Engineer: The target is a cutinase from Sordariomycetes: MRFTKSSSLALLWSLGHAQDCPTGSGVGMIVARASTEAPGTGIIGAVADDVAAQVPGSTITAVDYPATLQDYQSSEGKGVAAMTQLVQNFTTSCPGAKMVLMGYSQGAQVTMDVLCGTSETGFATTSAVASDNVAAVVLMGDPSNTPNQTFNAGTAQNAGRFPRQDIMSCGAVTDRIASFCNTGDLFCDSGNSLQVHLSYVQTNGPDATSFVLSKVQGTT

The starting design is a minibinder of 63 residues: MSDFSKPTKLEQFVENLRSVIRSVLAGDPTKENLPVLRYAIKAFPDDPDIVRKAREKIEELER

Predicted starting complex, target first:
């Protein structure tokens, strides 16, 4: 014998999701945290907060995924699925609104894989998600970093530990990406410095915020 | 094709991270290394040698 209150629960969930759309000139920010960070937006969330303070009506949503170093490929794949769902739900629920995607470390790889499809060796292949309504993308410490791209920011000259094999499937969204990778980064530059890997919000946070604002508030 | 024992890219990634952490622990870490030492404990909670050494160095640096 089953006691159910299922009809009330379904109605509450529908109302909750309707309140997640940005208002006015606001943008929907979707943020994937670094490996080992607690659930939420992680250290890169500071950039999202700075944007929200300057773009009234903006929303911030964290990608719910494991963000583990153990089972990295599985964790990253769950991140791709979760961010894909958030992007597609935003597109259908918030017509005419723009998104900003942000990712740090594993979350940066997740974000790039959503936009361009997964092509890193040893990771399950996926297809690029439609990105016409993505106004800006900020990546910090991306282990899938590939050098010599117009969207490479920072000082690094080398590929990441899991370099992506296909840039062409990114399409036009590459004009709206800033991927910060600094020399010696353990993951995005295949270097030996974990300290550089942990420094991007302090070092490049202001530049990342300015980049987003230029794409959202200014025409460039 | 005789080389079945070569590590995958993921295995290389994890072992390179472990090696970098062990080098920091074997050296003479300073207070600038505290973020790395704290990260080591979160990254390898099941490696008792890394966890023990990182905790000892953190305690030493925070005295």
């Amino acid at each position: 014998m089953r006691f159910t209150k299922s009809s009330s629960l379904a109605l509450l969930w529908s109302l909750g999701h309707a309140q997640d759309c940005p208002t006015g000139s606001g943008v929907g920010m979707i943020v994937a945290r670094a490996s080992t960070e607690a659930p939420g937006t992680g250290i890169i969330g500071a950039v999202a907060d700075d944007v929200a303070a300057q773009v009234p009506g903006s929303t911030i949503t964290a990608v719910d995924y494991p963000a583990t170093l153990q089972d990295y490929q599985s964790s990253e794949g769950k991140g791709v699925a979760a961010m894909t769902q958030l992007v597609q739900n935003f597109t259908t629920s918030c017509p005419g609104a723009k998104m900003v995607l942000m990712g740090y470390s594993q979350g940066a790889q997740v974000t790039m894989d959503v936009l361009c499809g997964t092509s890193e060796t040893g990771f399950a292949t996926t297809s690029a998600v439609a990105s016409d309504n993505v106004a800006a993308v900020v990546l910090m410490g991306d282990p899938s970093n590939t050098p010599n791209q117009t969207f490479n920011a920072g000082t690094a000259q080398n590929a990441g530990r899991f370099p992506r094999q296909d840039i062409m499937s990114c399409g036009a969204v590459t004009d709206r990406i800033a991927s910060f990778c600094n020399t010696g980064d353990l993951f995005c530059d295949s270097g030996n410095s974990l300290q550089v890997h942990l420094s991007y919000v302090q070092t490049n946070g202001p530049d990342a915020t300015s980049f987003v604002l230029s794409k959202v508030q200014g025409t460039t | 094709m005789s080389d079945f024992s070569k590590p995958t890219k993921l295995e290389q990634f994890v072992e390179n991270l472990r090696s970098v952490i062990r080098s920091v622990l074997a050296g003479d870490p300073t207070k600038e290394n505290l973020p790395v030492l704290r990260y080591a404990i979160k990254a390898f909670p099941d490696d008792p040698d890394i966890v023990r050494k990182a905790r000892e160095k953190i305690e030493e640096l925070e005295r």

What does the site look like?

Analyst: It is largely hydrophobic, built from target loops and helices. On binder helix 1, L10 rests against target Y72 and Q73, and F13 sits among target Y72, R161, F162 and F187. Binder L17, V20 and I21 together cover target L186, F187 and L194. On helix 2, V36 and Y39 cover target L194, Q195 and L198, while E32 and A43 make backbone hydrogen bonds with target Q195 and Q70, respectively. All structures and binding outcomes here are computed, not measured.

Engineer: Is Y39M, on binder helix 2, favourable or unfavourable for binding?

Analyst: Unfavourable, by prediction. The tyrosine lies against target L194 and L198, and a thin, flexible methionine may cover those leucines less well than a broad ring. The variant cannot be placed reliably on the target, so its contacts are unknown. The starting design remains the incumbent, the best so far.

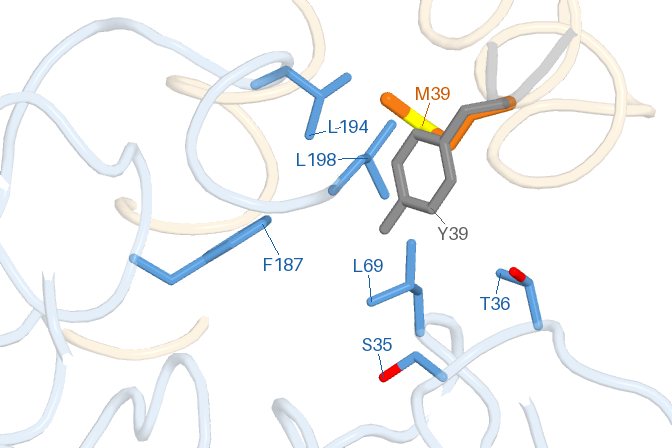
Y39M, overlaid on the earlier design's pose, with the old side chain gray, the new one orange and target residues, including T36, L194 and L198, blue. Here and below, any dashes link polar atoms that lie close in one sampled model; the description keeps to bonds found in a majority of the models.

Engineer: Does K42L gain or lose affinity compared with the incumbent?

Analyst: It loses predicted affinity. This helix 2 lysine only grazes target T36, and the leucine variant has no dependable binding geometry. The contacts do not explain the loss.

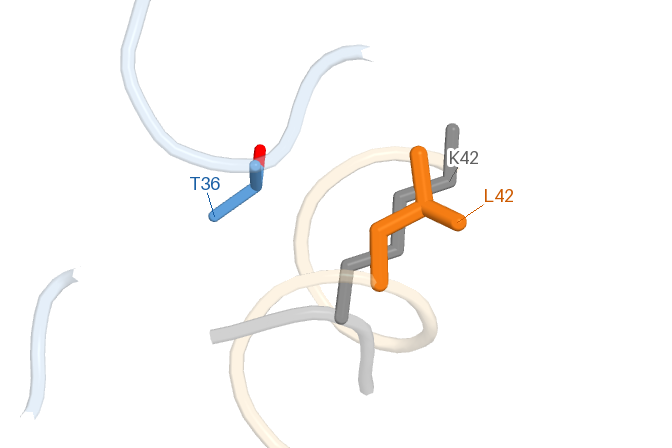
K42L beside target T36.

Engineer: Tell me whether F13Y gains or loses affinity for the target.

Analyst: It is expected to lose affinity. The phenylalanine nestles among target Y72, R161, F162 and F187. Tyrosine adds a hydroxyl, which may be costly to bury in these mostly aromatic surroundings, though the variant's placement is too uncertain to confirm that.

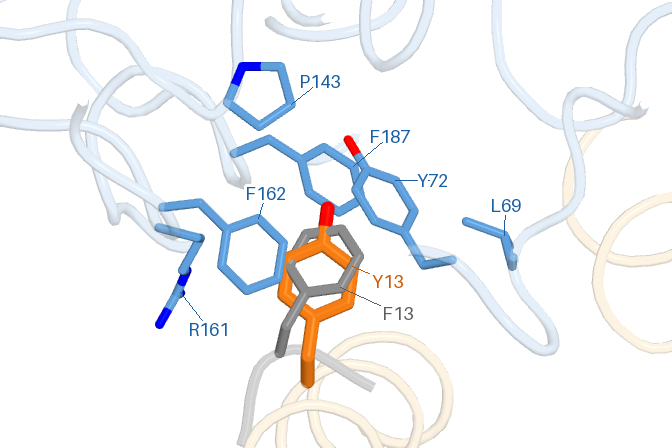
F13Y among target Y72, R161, F162 and F187.

Engineer: What does E32Y do to the interaction?

Analyst: It loosens the modelled interaction. Binder E32 has a backbone hydrogen bond with target Q195, which in principle another residue could keep. Yet the tyrosine variant settles into no trustworthy arrangement, leaving the cause open.

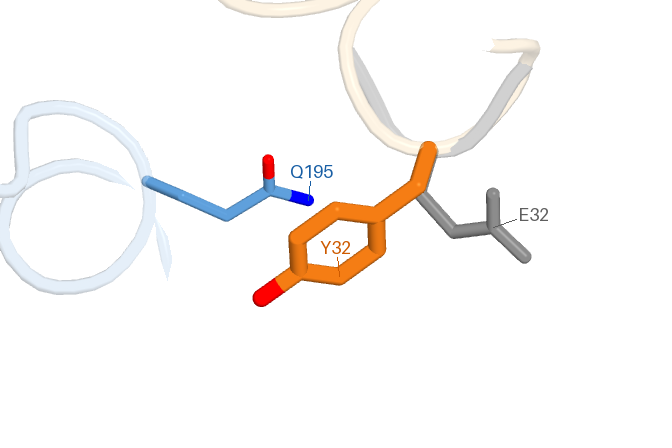
E32Y, overlaid on the earlier design's pose, near target Q195.

Engineer: Up, down, or flat: binding after N16I?

Analyst: Up, by a large predicted margin. The asparagine on helix 1 only brushes target R161 and L186, whereas isoleucine packs against that arginine. An arginine has a hydrocarbon stretch beneath its charged tip, which plausibly suits a nonpolar neighbour. Binder Y39 also picks up contact with target T36. The N16I variant becomes the incumbent.

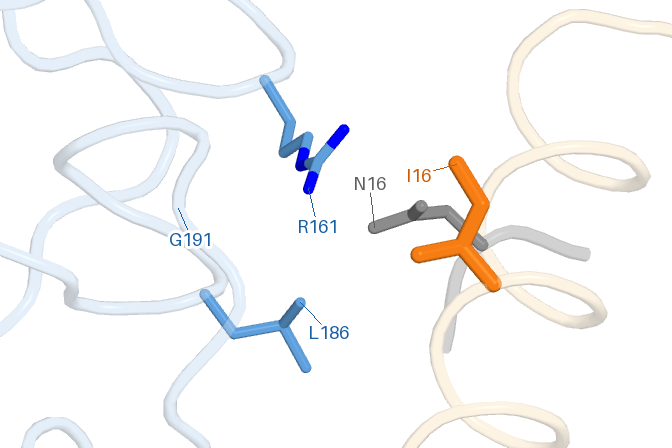
N16I with target R161, L186 and G191.

Engineer: Is E32Q favourable or unfavourable on that background?

Analyst: Unfavourable in the predictions, although the backbone hydrogen bond with target Q195 survives. Glutamine keeps roughly the shape of glutamate but, like tyrosine, lacks its charge. The negative charge may therefore matter, though no contact shows why.

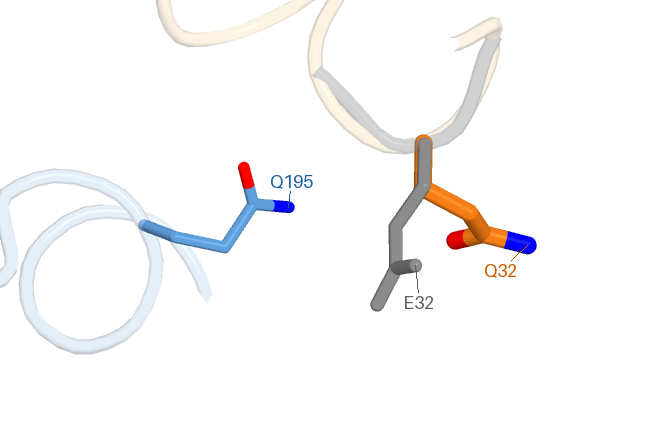
E32Q beside target Q195.

Engineer: Explain whether L17T gains or loses affinity against the incumbent.

Analyst: It gains computed affinity. In the incumbent, this helix 1 leucine touches target L186 and L194; threonine touches target L186 and F187. Elsewhere, binder F13 gains contact with target L69 and Y72, and binder F44 with target L69. The smaller side chain may let the surrounding residues seat more closely. The incumbent is now N16I+L17T.

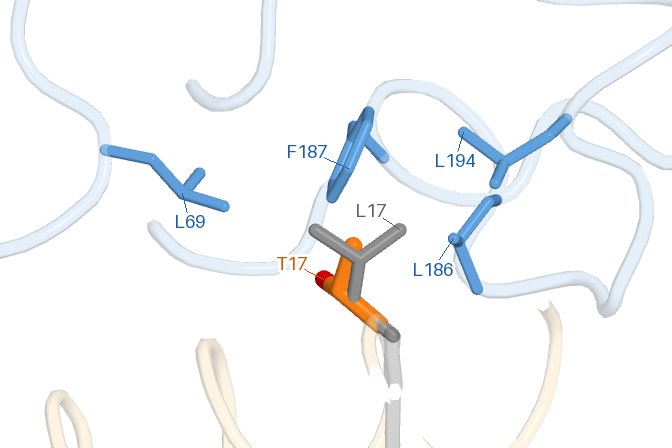
L17T with target L69, L186, F187 and L194.

Engineer: Does F44M gain or lose affinity for the target?

Analyst: Neither; predicted affinity is about the same. The phenylalanine, in a binder loop, leans on target L69, while methionine only skims target L69 and Q70. Binder T17 also loses its contact with target L186, and binder Y39 with target T36, at no evident cost. Methionine may preserve enough hydrophobic bulk to serve here. The incumbent keeps F44.

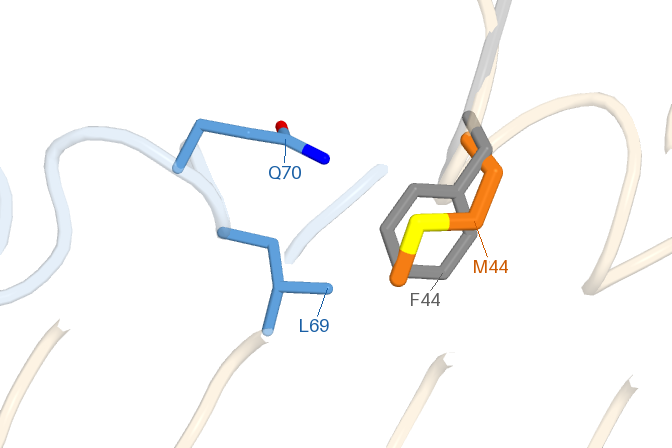
F44M near target L69 and Q70.

Engineer: Say what Y39E does to the interaction.

Analyst: It greatly loosens the predicted interaction. The tyrosine spans target T36, L194 and L198. Glutamate still touches the first two and adds a hydrogen bond to target T36, but gives up target L198, while binder T17 parts from target L186. The new bond probably cannot repay losing the ring and placing a charge beside leucines.

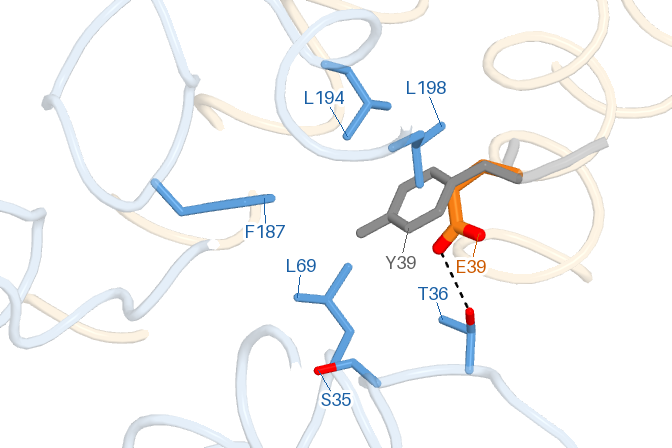
Y39E with target T36, L194 and L198.

Engineer: Is binding up, down, or flat after V36P?

Analyst: Down, as modelled. The valine meets target L194 and Q195. Proline keeps both and reaches target L198, but binder L10 loses contact with target Y72. Proline lacks the amide hydrogen used in helical hydrogen bonding, so it may distort helix 2 and shift how the binder sits.

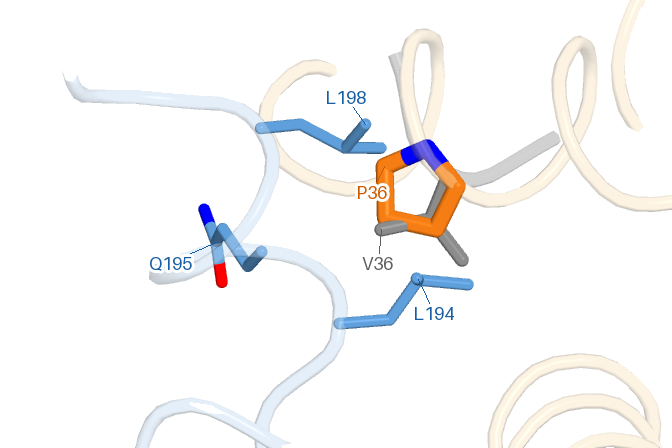
V36P with target L194, Q195 and L198.

Engineer: State whether V20L is favourable or unfavourable.

Analyst: It is predicted to be unfavourable. The helix 1 valine fits against target L186 and L194. Leucine retains those partners and extends to target N192. The longer side chain may crowd this polar loop residue, so an added contact need not be a useful one.

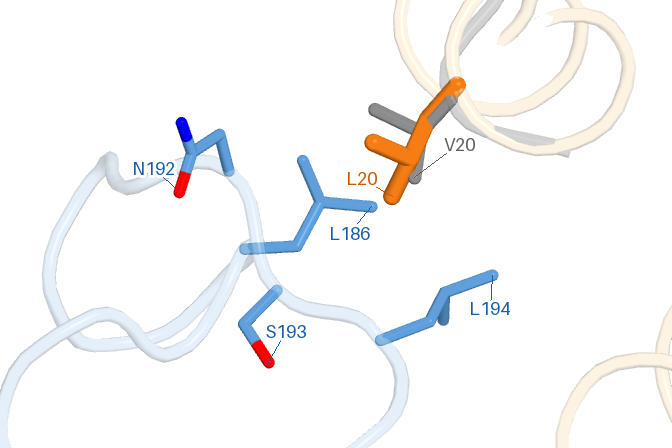
V20L with target L186, N192 and L194.

Engineer: Compared with the incumbent, does Y39L gain or lose affinity?

Analyst: It loses modelled affinity. Leucine reaches the same target residues as tyrosine, T36, L194 and L198, although binder T17 loses target L186. With methionine and glutamate also falling short, the likely lesson is that this surface prefers tyrosine's broad ring, and hydrophobicity alone is not enough.

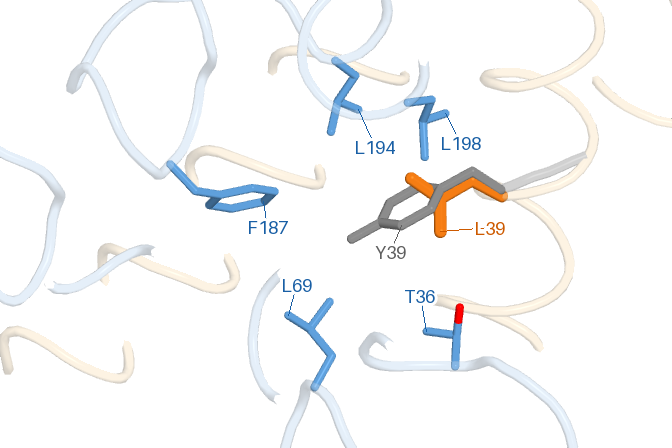
Y39L with target T36, L194 and L198.

Engineer: Tell me whether V20Y gains or loses affinity.

Analyst: It loses affinity in the predictions. Tyrosine keeps valine's contact with target L194 but trades target L186 for N192 and S193. Binder T17 comes away from target L186 too. As with leucine, the side chain seems too large for this spot and spills toward polar residues.

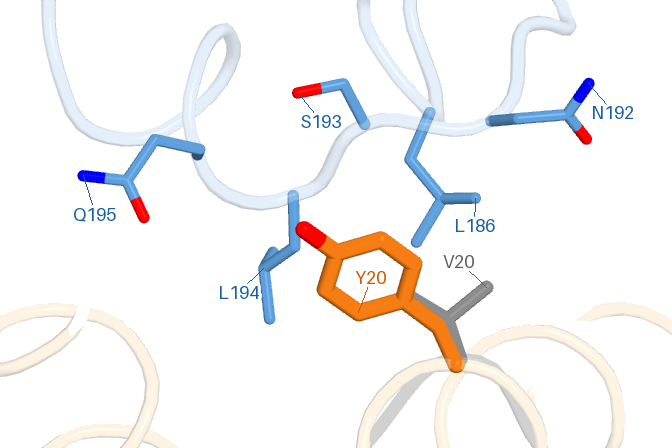
V20Y with target L186, N192, S193 and L194.

Engineer: What does T17M do to the interaction?

Analyst: It loosens the computed interaction sharply. Methionine keeps threonine's partners, target L186 and F187, and adds target L69. Meanwhile binder F13 loses target L69, Y72 and F162, gaining only target L186. The long side chain appears to displace F13 from its aromatic neighbours, which fits threonine also outperforming the bulkier leucine.

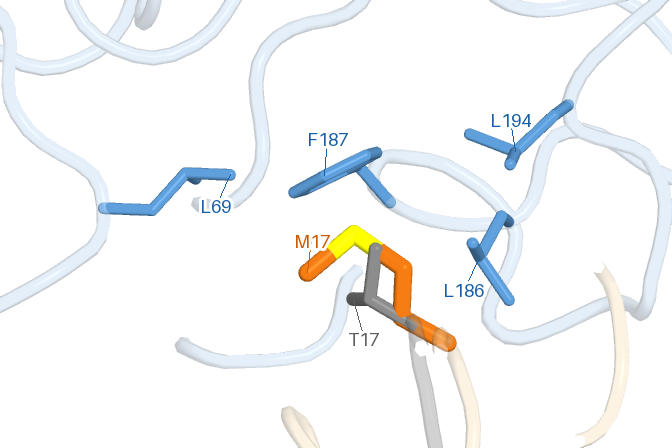
T17M with target L69, L186 and F187.

Engineer: Up, down, or flat: binding after N33S?

Analyst: Flat, by prediction. The helix 2 asparagine hydrogen-bonds to target Q195, while the shorter serine hardly reaches it. That bond seems to add little, perhaps because water can satisfy the same groups. The incumbent keeps N33.

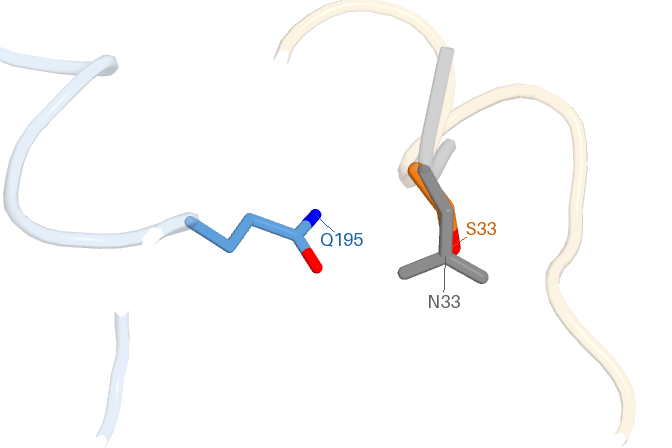
N33S beside target Q195.

Engineer: Is F44N favourable or unfavourable for binding?

Analyst: Strongly unfavourable, as computed. Phenylalanine rests on target L69, whereas asparagine finds no lasting partner on the target, and binder T17 loses target L186. Since methionine is tolerated with only light contact, the likelier problem is losing hydrophobic bulk, which might also support the binder's own loop.

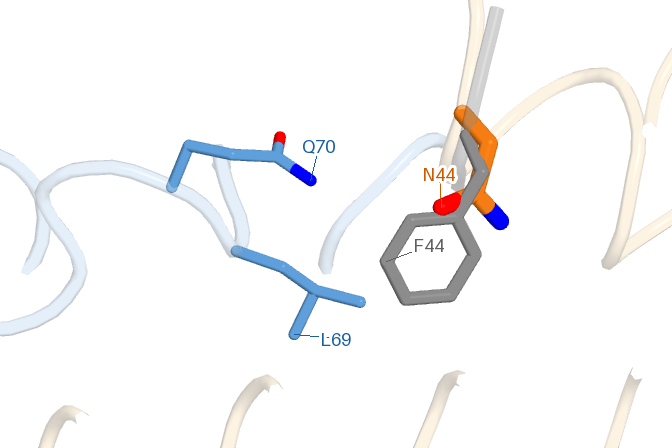
F44N near target L69 and Q70.

Engineer: Which design ranks highest overall?

Analyst: N16I+L17T, which has a confidently modelled interface and far better predicted binding than the start: MSDFSKPTKLEQFVEITRSVIRSVLAGDPTKENLPVLRYAIKAFPDDPDIVRKAREKIEELER

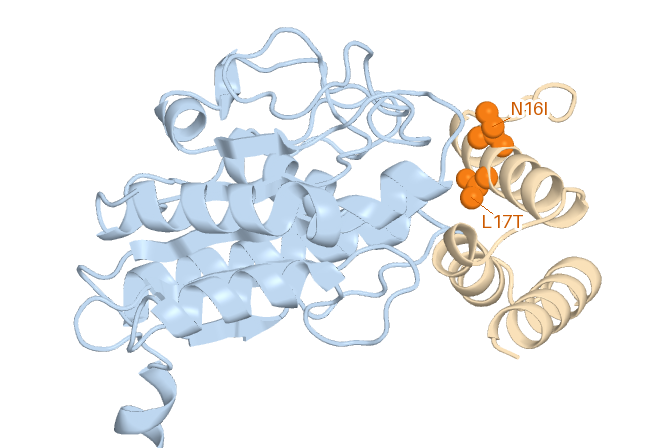
The whole final complex, with the target pale blue, the binder pale orange and the side chains of N16I+L17T as orange spheres.

Engineer: What does this target want from a binder?

Analyst: The predictions favour closely fitted, mostly nonpolar side chains. On helix 1, that means phenylalanine at 13 among target Y72, F162 and F187, isoleucine at 16 against target R161, a compact threonine at 17 beside target L186 and F187, and valine at 20 against target L186 and L194.

On helix 2, they favour tyrosine at 39 across target T36, L194 and L198, with valine at 36 and glutamate at 32 near target Q195. Binder position 33 accepts asparagine or serine. Loop position 44, near target L69, suits a large hydrophobic residue, either phenylalanine or methionine.

They disfavour extra bulk at binder positions 17 and 20, an added hydroxyl at 13, proline at 36, an aliphatic or especially an acidic residue at 39, and a small polar residue at 44. For less clear reasons, they also favour keeping the charged E32 and K42. Fit appears to matter more than reach, since several side chains that touch more of the target lower the predicted affinity.